Engineer: The target is a DUF4625 domain-containing protein from unclassified Flavobacteriales: MNKLLFFLSISIIFNSCEVENNKIINYPSISIINPSQELFNTGQDINIDILISHDEVIDNILYIETCECTNENFNTLELIELKNVFQNEWNYQKTISTINIPTDVMCDYNIEISAEDISGNERSKSIYFHLMSMNEN

The starting nanobody, numbered sequentially along its chain, is: EVQLVESGGGLVQPGGSLRLSCAASGYDFSTSGSGWYRQAPGKGREFVAAIFVGGITNYADSVKGRFTISRDNSKNTVYLQMNSLRAEDTAVYYCAASRGEFVVFFYWGQGTQVTVSS

Predicted complex (target, then binder):
């Protein structure tokens, strides 16, 4: 009887302590502000606007932009690898021009972005968006 | 196993019509894009038409106004209605499919011959 009541009391206290003892790891934050559309019409500029922030120090950033098109002559790859950033914020802005892509060429864009802090905690995001000329008959 | 099986090809006179069908299986047809390509003898594969989720279509300039792509999700089938056929439309026509919302085609059929001749 005393041992059972003792276990119940310890269990309640341990549950409260376990919640307080669980440490939340603070990871980098990645915000993809643009693109906010999943589909772009050919000739439309595509704006890229990415904010990475952290309460601690960002160490490494990797940005990978791929474009795979129905005509492979229009495929592109852009890779940005930054090391020793040592800041708590990073902004990336660019404009992709599509004026030179033929209207019968369609493309899939993928952006992969990752950030790692000085403790090795990493966050990644990926977004897909597409380029085509819509035509009606 | 993904399969795309074309049918409806044949011999037709200039100015005639044909309707191609492509029966799809082994993937989620209703959430994927579908398209038609063609290859004439001695030429590379050429885009003809595509239809995507939401009914968005794209046509090569050489076929606009003459060809119509459509799909029937209840039959897992994409169609190409070809009107006002010309000798330069003579080719093997291939059905193609994308994965999900991608516009680049990943799956290909074996092709069906279309011959436009007097």
């Amino acid at each position: 009887m005393n041992k059972l009541l003792f276990f119940l009391s310890i269990s309640i206290i341990f549950n409260s302590c376990e919640v307080e003892n669980n440490k939340i790891i603070n990871y980098p934050s990645i915000s993809i502000i643009n693109p906010s559309q999943e589909l772009f019409n050919t000739g439309q500029d595509i704006n890229i606007d990415i904010l990475i922030s952290h309460d601690e120090v960002i160490d490494n950033i990797l940005y990978i932009e791929t474009c795979e098109c129905t005509n492979e002559n229009f495929n592109t790859l852009e890779l940005i690898e930054l090391k020793n950033v040592f800041q708590n914020e990073w902004n990336y802005q660019k404009t992709i021009s599509t004026i030179n892509i033929p209207t019968d060429v369609m493309c899939d864009y993928n952006i992969e972005i990752s950030a790692e802090d000085i403790s090795g905690n990493e966050r990644s995001k990926s977004i897909y968006f597409h380029l085509m000329s819509m035509n009606e008959n | 196993e993904v399969q795309l099986v074309e049918s409806g090809g044949g011999l037709v006179q200039p100015g005639g019509s044909l309707r191609l069908s492509c029966a799809a299986s082994g993937y989620d047809f209703s959430t994927s894009g579908s398209g038609w390509y063609r290859q004439a003898p001695g030429k590379g594969r050429e885009f003809v038409a595509a239809i995507f989720v939401g009914g968005i279509t794209n046509y090569a300039d050489s076929v606009k106004g003459r060809f119509t792509i459509s799909r029937d999700n209840s039959k897992n089938t994409v169609y190409l209605q070809m009107n006002s056929l010309r000798a330069e439309d003579t080719a093997v026509y291939y059905c193609a499919a994308s994965r999900g919302e991608f516009v680049v085609f990943f799956y290909w059929g074996q092709g069906t011959q279309v011959t436009v001749s007097s």

Analyst: All structures and binding effects here are computed predictions, not experimental findings.

Engineer: So if I introduce V to W at position 103, does binding go down?

Analyst: Yes, it is predicted to drop. In the binder's CDR3, V103 rests against the target's M106, C107 and H130, while its backbone hydrogen-bonds to target D108. Tryptophan yields no reliable pose, perhaps because it cannot fit that space.

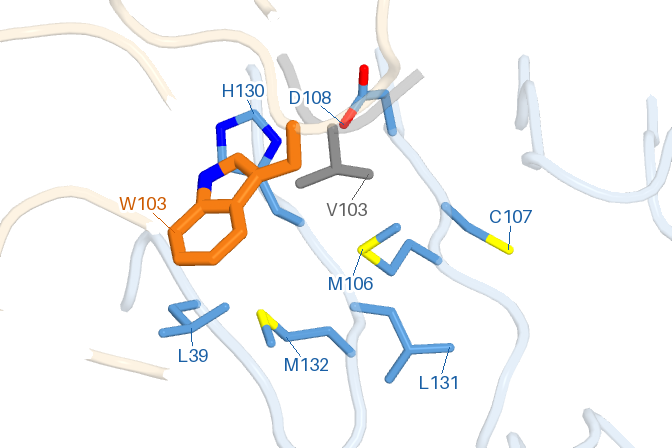
V to W at position 103 near target M106, C107 and H130, with the old side chain gray, the new one orange and the target's residues blue. These views use one predicted model apiece and draw its polar contacts as dashes; the text counts only contacts that most of the models share.

Engineer: What does V to F at position 103 do to affinity?

Analyst: It reduces predicted affinity. Phenylalanine is hydrophobic like valine, but its ring may be too bulky beside target M106 and H130. The binder's placement is again uncertain.

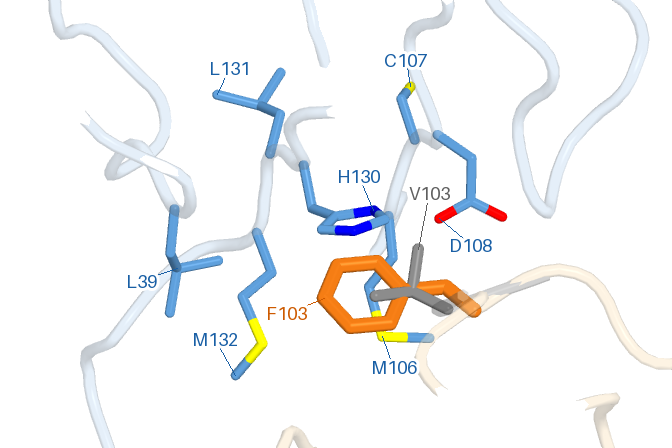
V to F at position 103, with target M106, C107 and H130.

Engineer: Would V to E at position 103 be a step backward?

Analyst: Yes, modelled binding worsens sharply, and no dependable pose emerges. Glutamate would bring a charge into a largely nonpolar contact, close to the target's acidic D108.

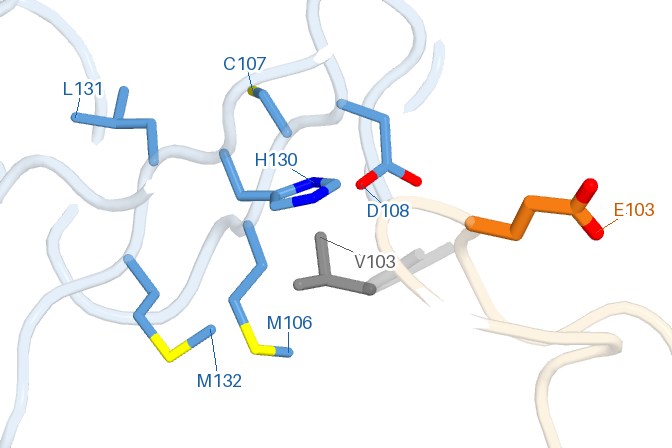
V to E at position 103, laid onto the incumbent's pose, with target M106, D108 and H130.

Engineer: How does a mutant with G to D at position 55 and F to R at position 102 stack up against the incumbent?

Analyst: Far ahead in predicted binding, so both edits carry forward. Position 55 in CDR2 makes no lasting target contact either way. In CDR3, F102 lies against target D108 and Y128, while arginine keeps only D108. Binder N58 also gains packing with target S133 and a hydrogen bond to N135. A positive charge may suit this acidic neighbourhood, but neither edit can be credited alone.

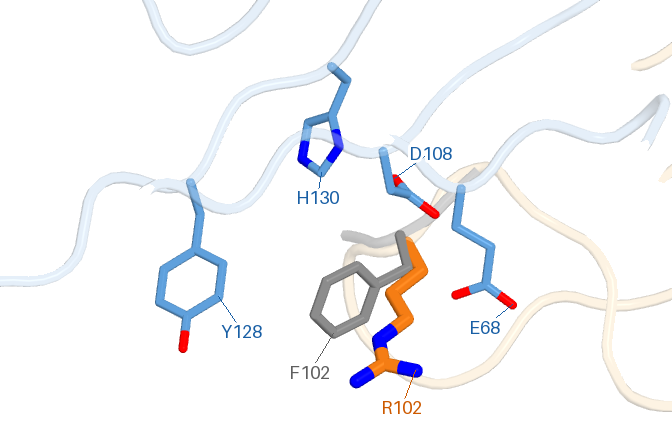
F to R at position 102, with target E68, D108, Y128 and H130.

Engineer: Would F to Y at position 105 make the binder better?

Analyst: Probably not; it looks far worse. F105 in CDR3 only grazes target T70 and M106, yet adding a hydroxyl leaves the pose unresolved. Such light contacts do not explain so large a loss.

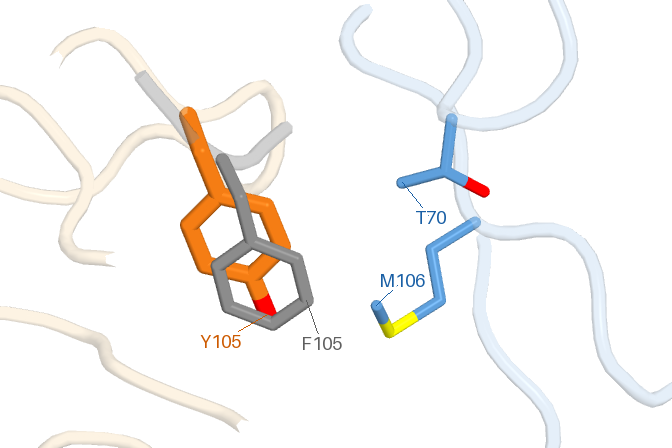
F to Y at position 105, with target T70 and M106.

Engineer: Were the binder to carry E to R at position 101, how would it fare?

Analyst: Likely better, and this becomes the incumbent. In the starting design, this CDR3 glutamate sits near the target's like-charged E38. Arginine forms a salt bridge with E38 and keeps the backbone hydrogen bond to target H130. Binder I56 also gains contact with target L39, and binder F105 settles against target M106. Relief of charge repulsion plausibly contributes.

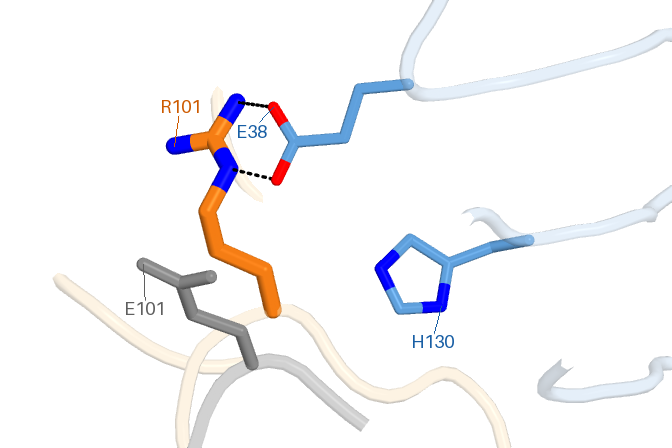
E to R at position 101, with target E38 and H130.

Engineer: If I introduce F to N at position 105, does binding go down?

Analyst: Yes, the predicted drop is steep, with no trustworthy pose. A small polar amide is probably a poor substitute for the hydrophobic ring against target M106.

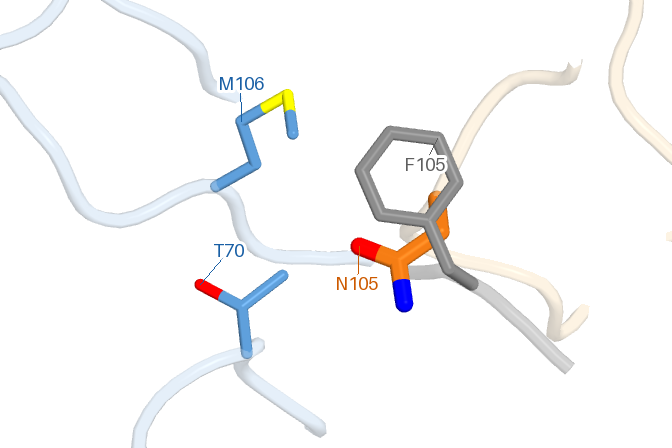
F to N at position 105, with target T70 and M106.

Engineer: What do N to S at position 58 and V to E at position 103 together do to affinity?

Analyst: They greatly reduce predicted affinity and leave the placement uncertain. In CDR2, N58 hydrogen-bonds to target N135 and the backbones of target T103 and S133, which the shorter serine might not reach. But glutamate at binder position 103 is already very damaging alone, so serine's effect is unknown.

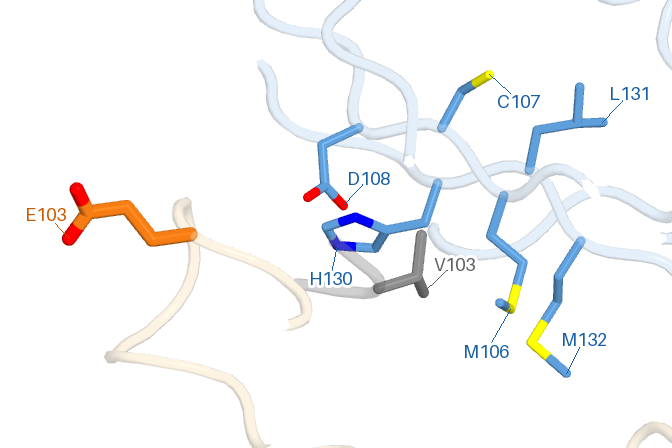
V to E at position 103 in the double mutant, laid onto the incumbent's pose, with target M106, D108 and H130.

Engineer: Would S to M at position 34 be a step backward?

Analyst: No, the prediction is more like standing still. Neither side chain at this CDR1 position touches the target consistently, and the incumbent keeps serine.

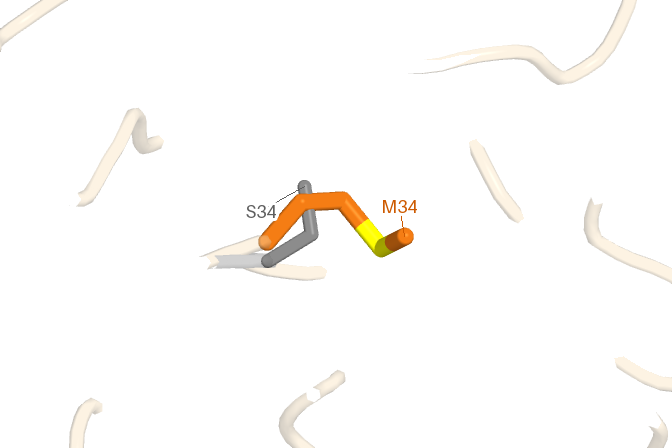
S to M at position 34, with no target residue close enough to draw.

Engineer: How does R to T at position 101 stack up against the incumbent?

Analyst: Roughly level in predicted binding, so arginine stays. Threonine loses the salt bridge to target E38 but retains the backbone bond to H130. This suggests the earlier gain owes more to removing glutamate than to forming the bridge.

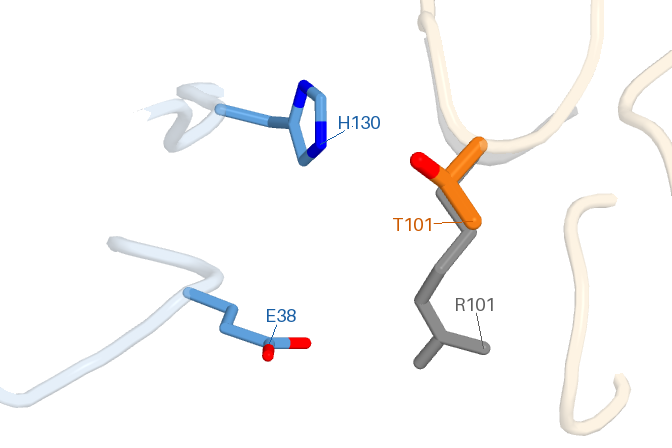
R to T at position 101, with target E38 and H130.

Engineer: Would V to T at position 103 make the binder better?

Analyst: Probably not; it looks much worse, with no settled pose. Threonine is nearly valine's shape, with a hydroxyl replacing a methyl, so the spot between target M106, C107 and H130 seems to need nonpolar chemistry as well as fit.

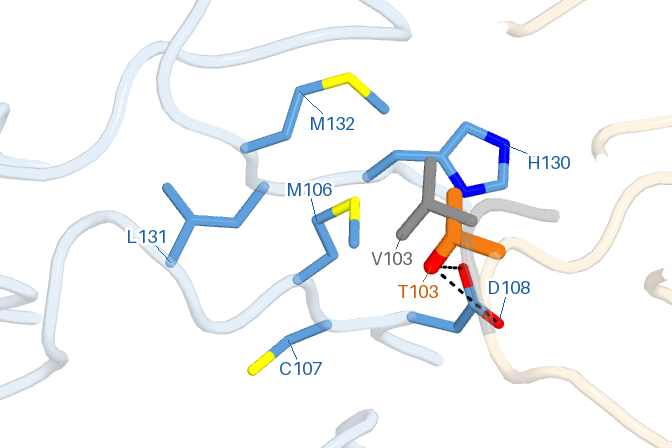
V to T at position 103, with target M106, C107 and H130.

Engineer: Were the binder to carry V to L at position 103, how would it fare?

Analyst: Likely far worse, and again without a reliable pose. Leucine is nonpolar but longer, and branches farther from the backbone. Valine's compact shape may be what allows both the packing and the backbone bond to target D108.

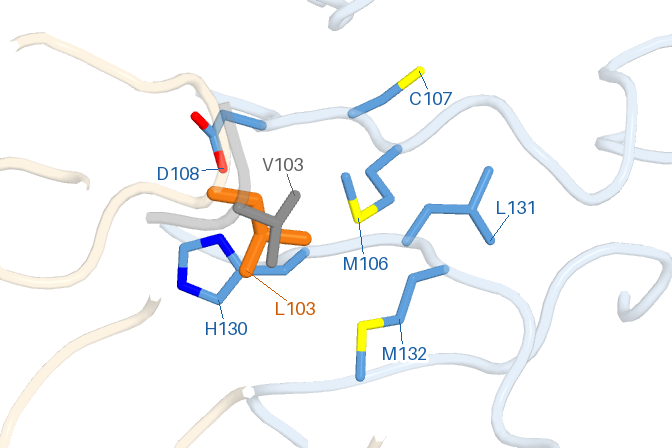
V to L at position 103, with target M106, D108 and H130.

Engineer: If I introduce R to Y at position 101, does binding go down?

Analyst: Yes, it is expected to drop. Tyrosine keeps the backbone bond to target H130 and trades the E38 salt bridge for contact with Y128. Binder V103 gains target M132, but binder I56, V104 and F105 lose packing with target M132, D108 and M106, respectively. Since threonine manages without the bridge, this rearrangement is the likelier cause.

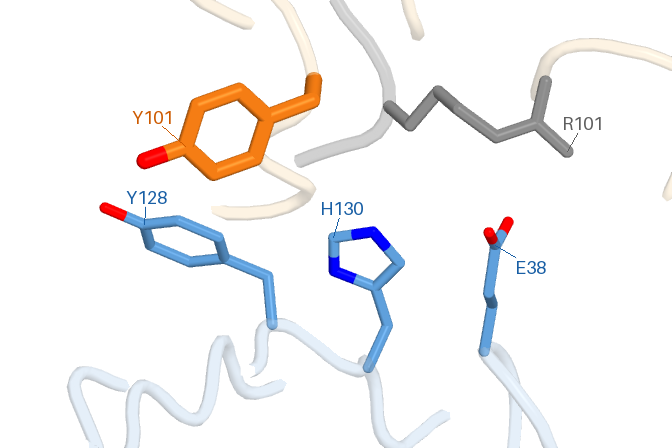
R to Y at position 101, with target E38, Y128 and H130.

Engineer: What does F to H at position 52 do to affinity?

Analyst: It raises predicted affinity, making a new incumbent. F52 in CDR2 contacts target M106 and M132, whereas histidine contacts L39 and M132. Binder N58 also gains target M132, while binder G65 loses a backbone hydrogen bond to target N137. The smaller ring may fit better, though these mixed changes do not establish why.

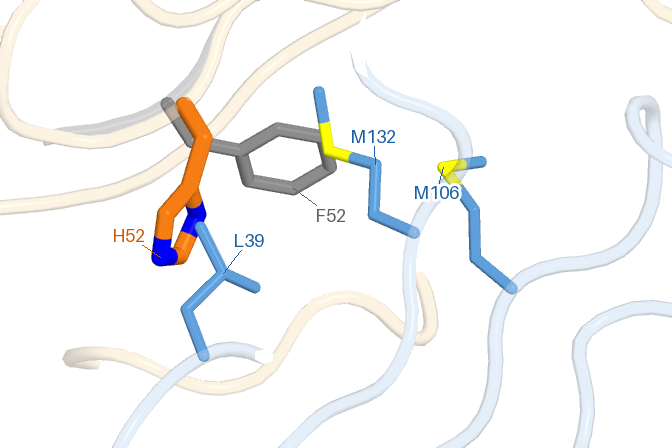
F to H at position 52, with target L39, M106 and M132.

Engineer: Would F to A at position 105 be a step backward?

Analyst: Yes, a large one in the predictions, with the pose left in doubt. Alanine removes the ring that meets target M106. With tyrosine and asparagine also faring badly, phenylalanine may help shape CDR3 as well.

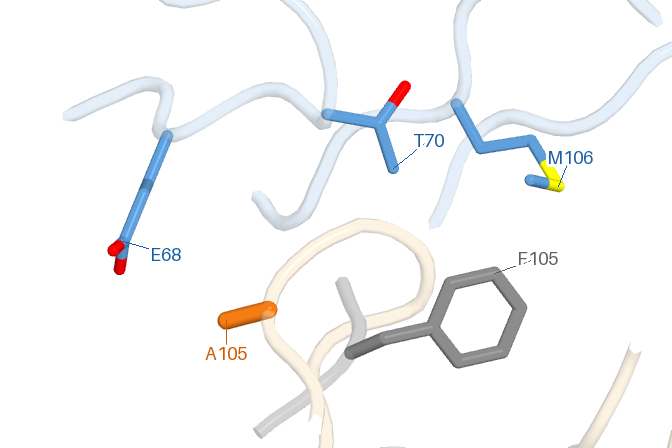
F to A at position 105, laid onto the incumbent's pose, with target E68, T70 and M106.

Engineer: How does A to N at position 50 stack up against the incumbent?

Analyst: Far behind in modelled binding. Both side chains at this CDR2 position touch target M106, but the mutant loses binder N58's contact with target M132. A larger, polar amide probably sits poorly against methionine.

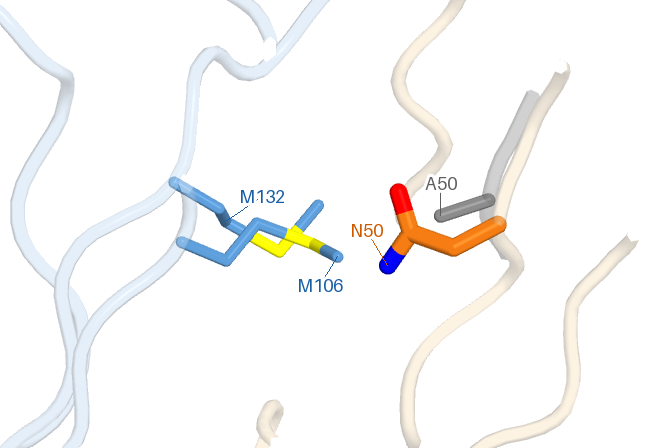
A to N at position 50, with target M106 and M132.

Engineer: Would I to G at position 56 make the binder better?

Analyst: Probably not; it looks worse. I56 in CDR2 covers target L39, M132 and M134, while glycine only brushes M132. The lost hydrophobic packing is the likely cost.

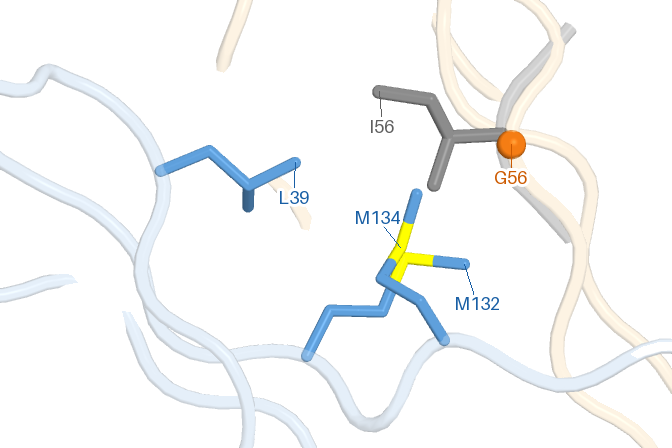
I to G at position 56, with target L39, M132 and M134.

Engineer: Which design comes out best overall?

Analyst: The one carrying F to H at position 52, G to D at position 55, E to R at position 101 and F to R at position 102. It is predicted to bind far better than the start, with a confidently modelled interface.

Its sequence is: EVQLVESGGGLVQPGGSLRLSCAASGYDFSTSGSGWYRQAPGKGREFVAAIHVGDITNYADSVKGRFTISRDNSKNTVYLQMNSLRAEDTAVYYCAASRGRRVVFFYWGQGTQVTVSS

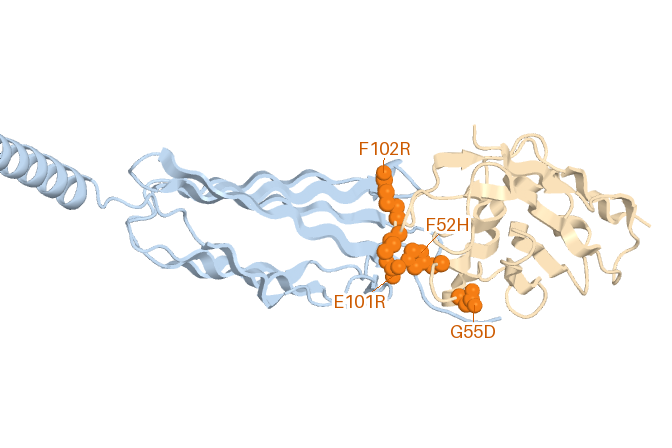
The final complex, with the target pale blue, the binder pale orange and the side chains that differ from the start as orange spheres.

Engineer: What does this target want from a binder?

Analyst: The predictions favor closely fitted packing around the target's M106 and M132. On the binder, that means compact, nonpolar V103, the phenyl ring of F105, small A50 and hydrophobic I56, with histidine preferred to phenylalanine at 52.

The modelled interface also rests on backbone hydrogen bonds from binder 101 to target H130 and from binder 103 and 104 to target D108. Binder T57, N58 and Y59 hydrogen-bond to target N135. Near target E38, arginine or threonine suits binder position 101, while R102 and D55 are supported only as a pair.

The predictions argue against glutamate or tyrosine at binder position 101, larger or polar side chains at 103, asparagine at 50, and stripping away the hydrophobic side chain at 56 or 105. At 105, even an added hydroxyl is best avoided.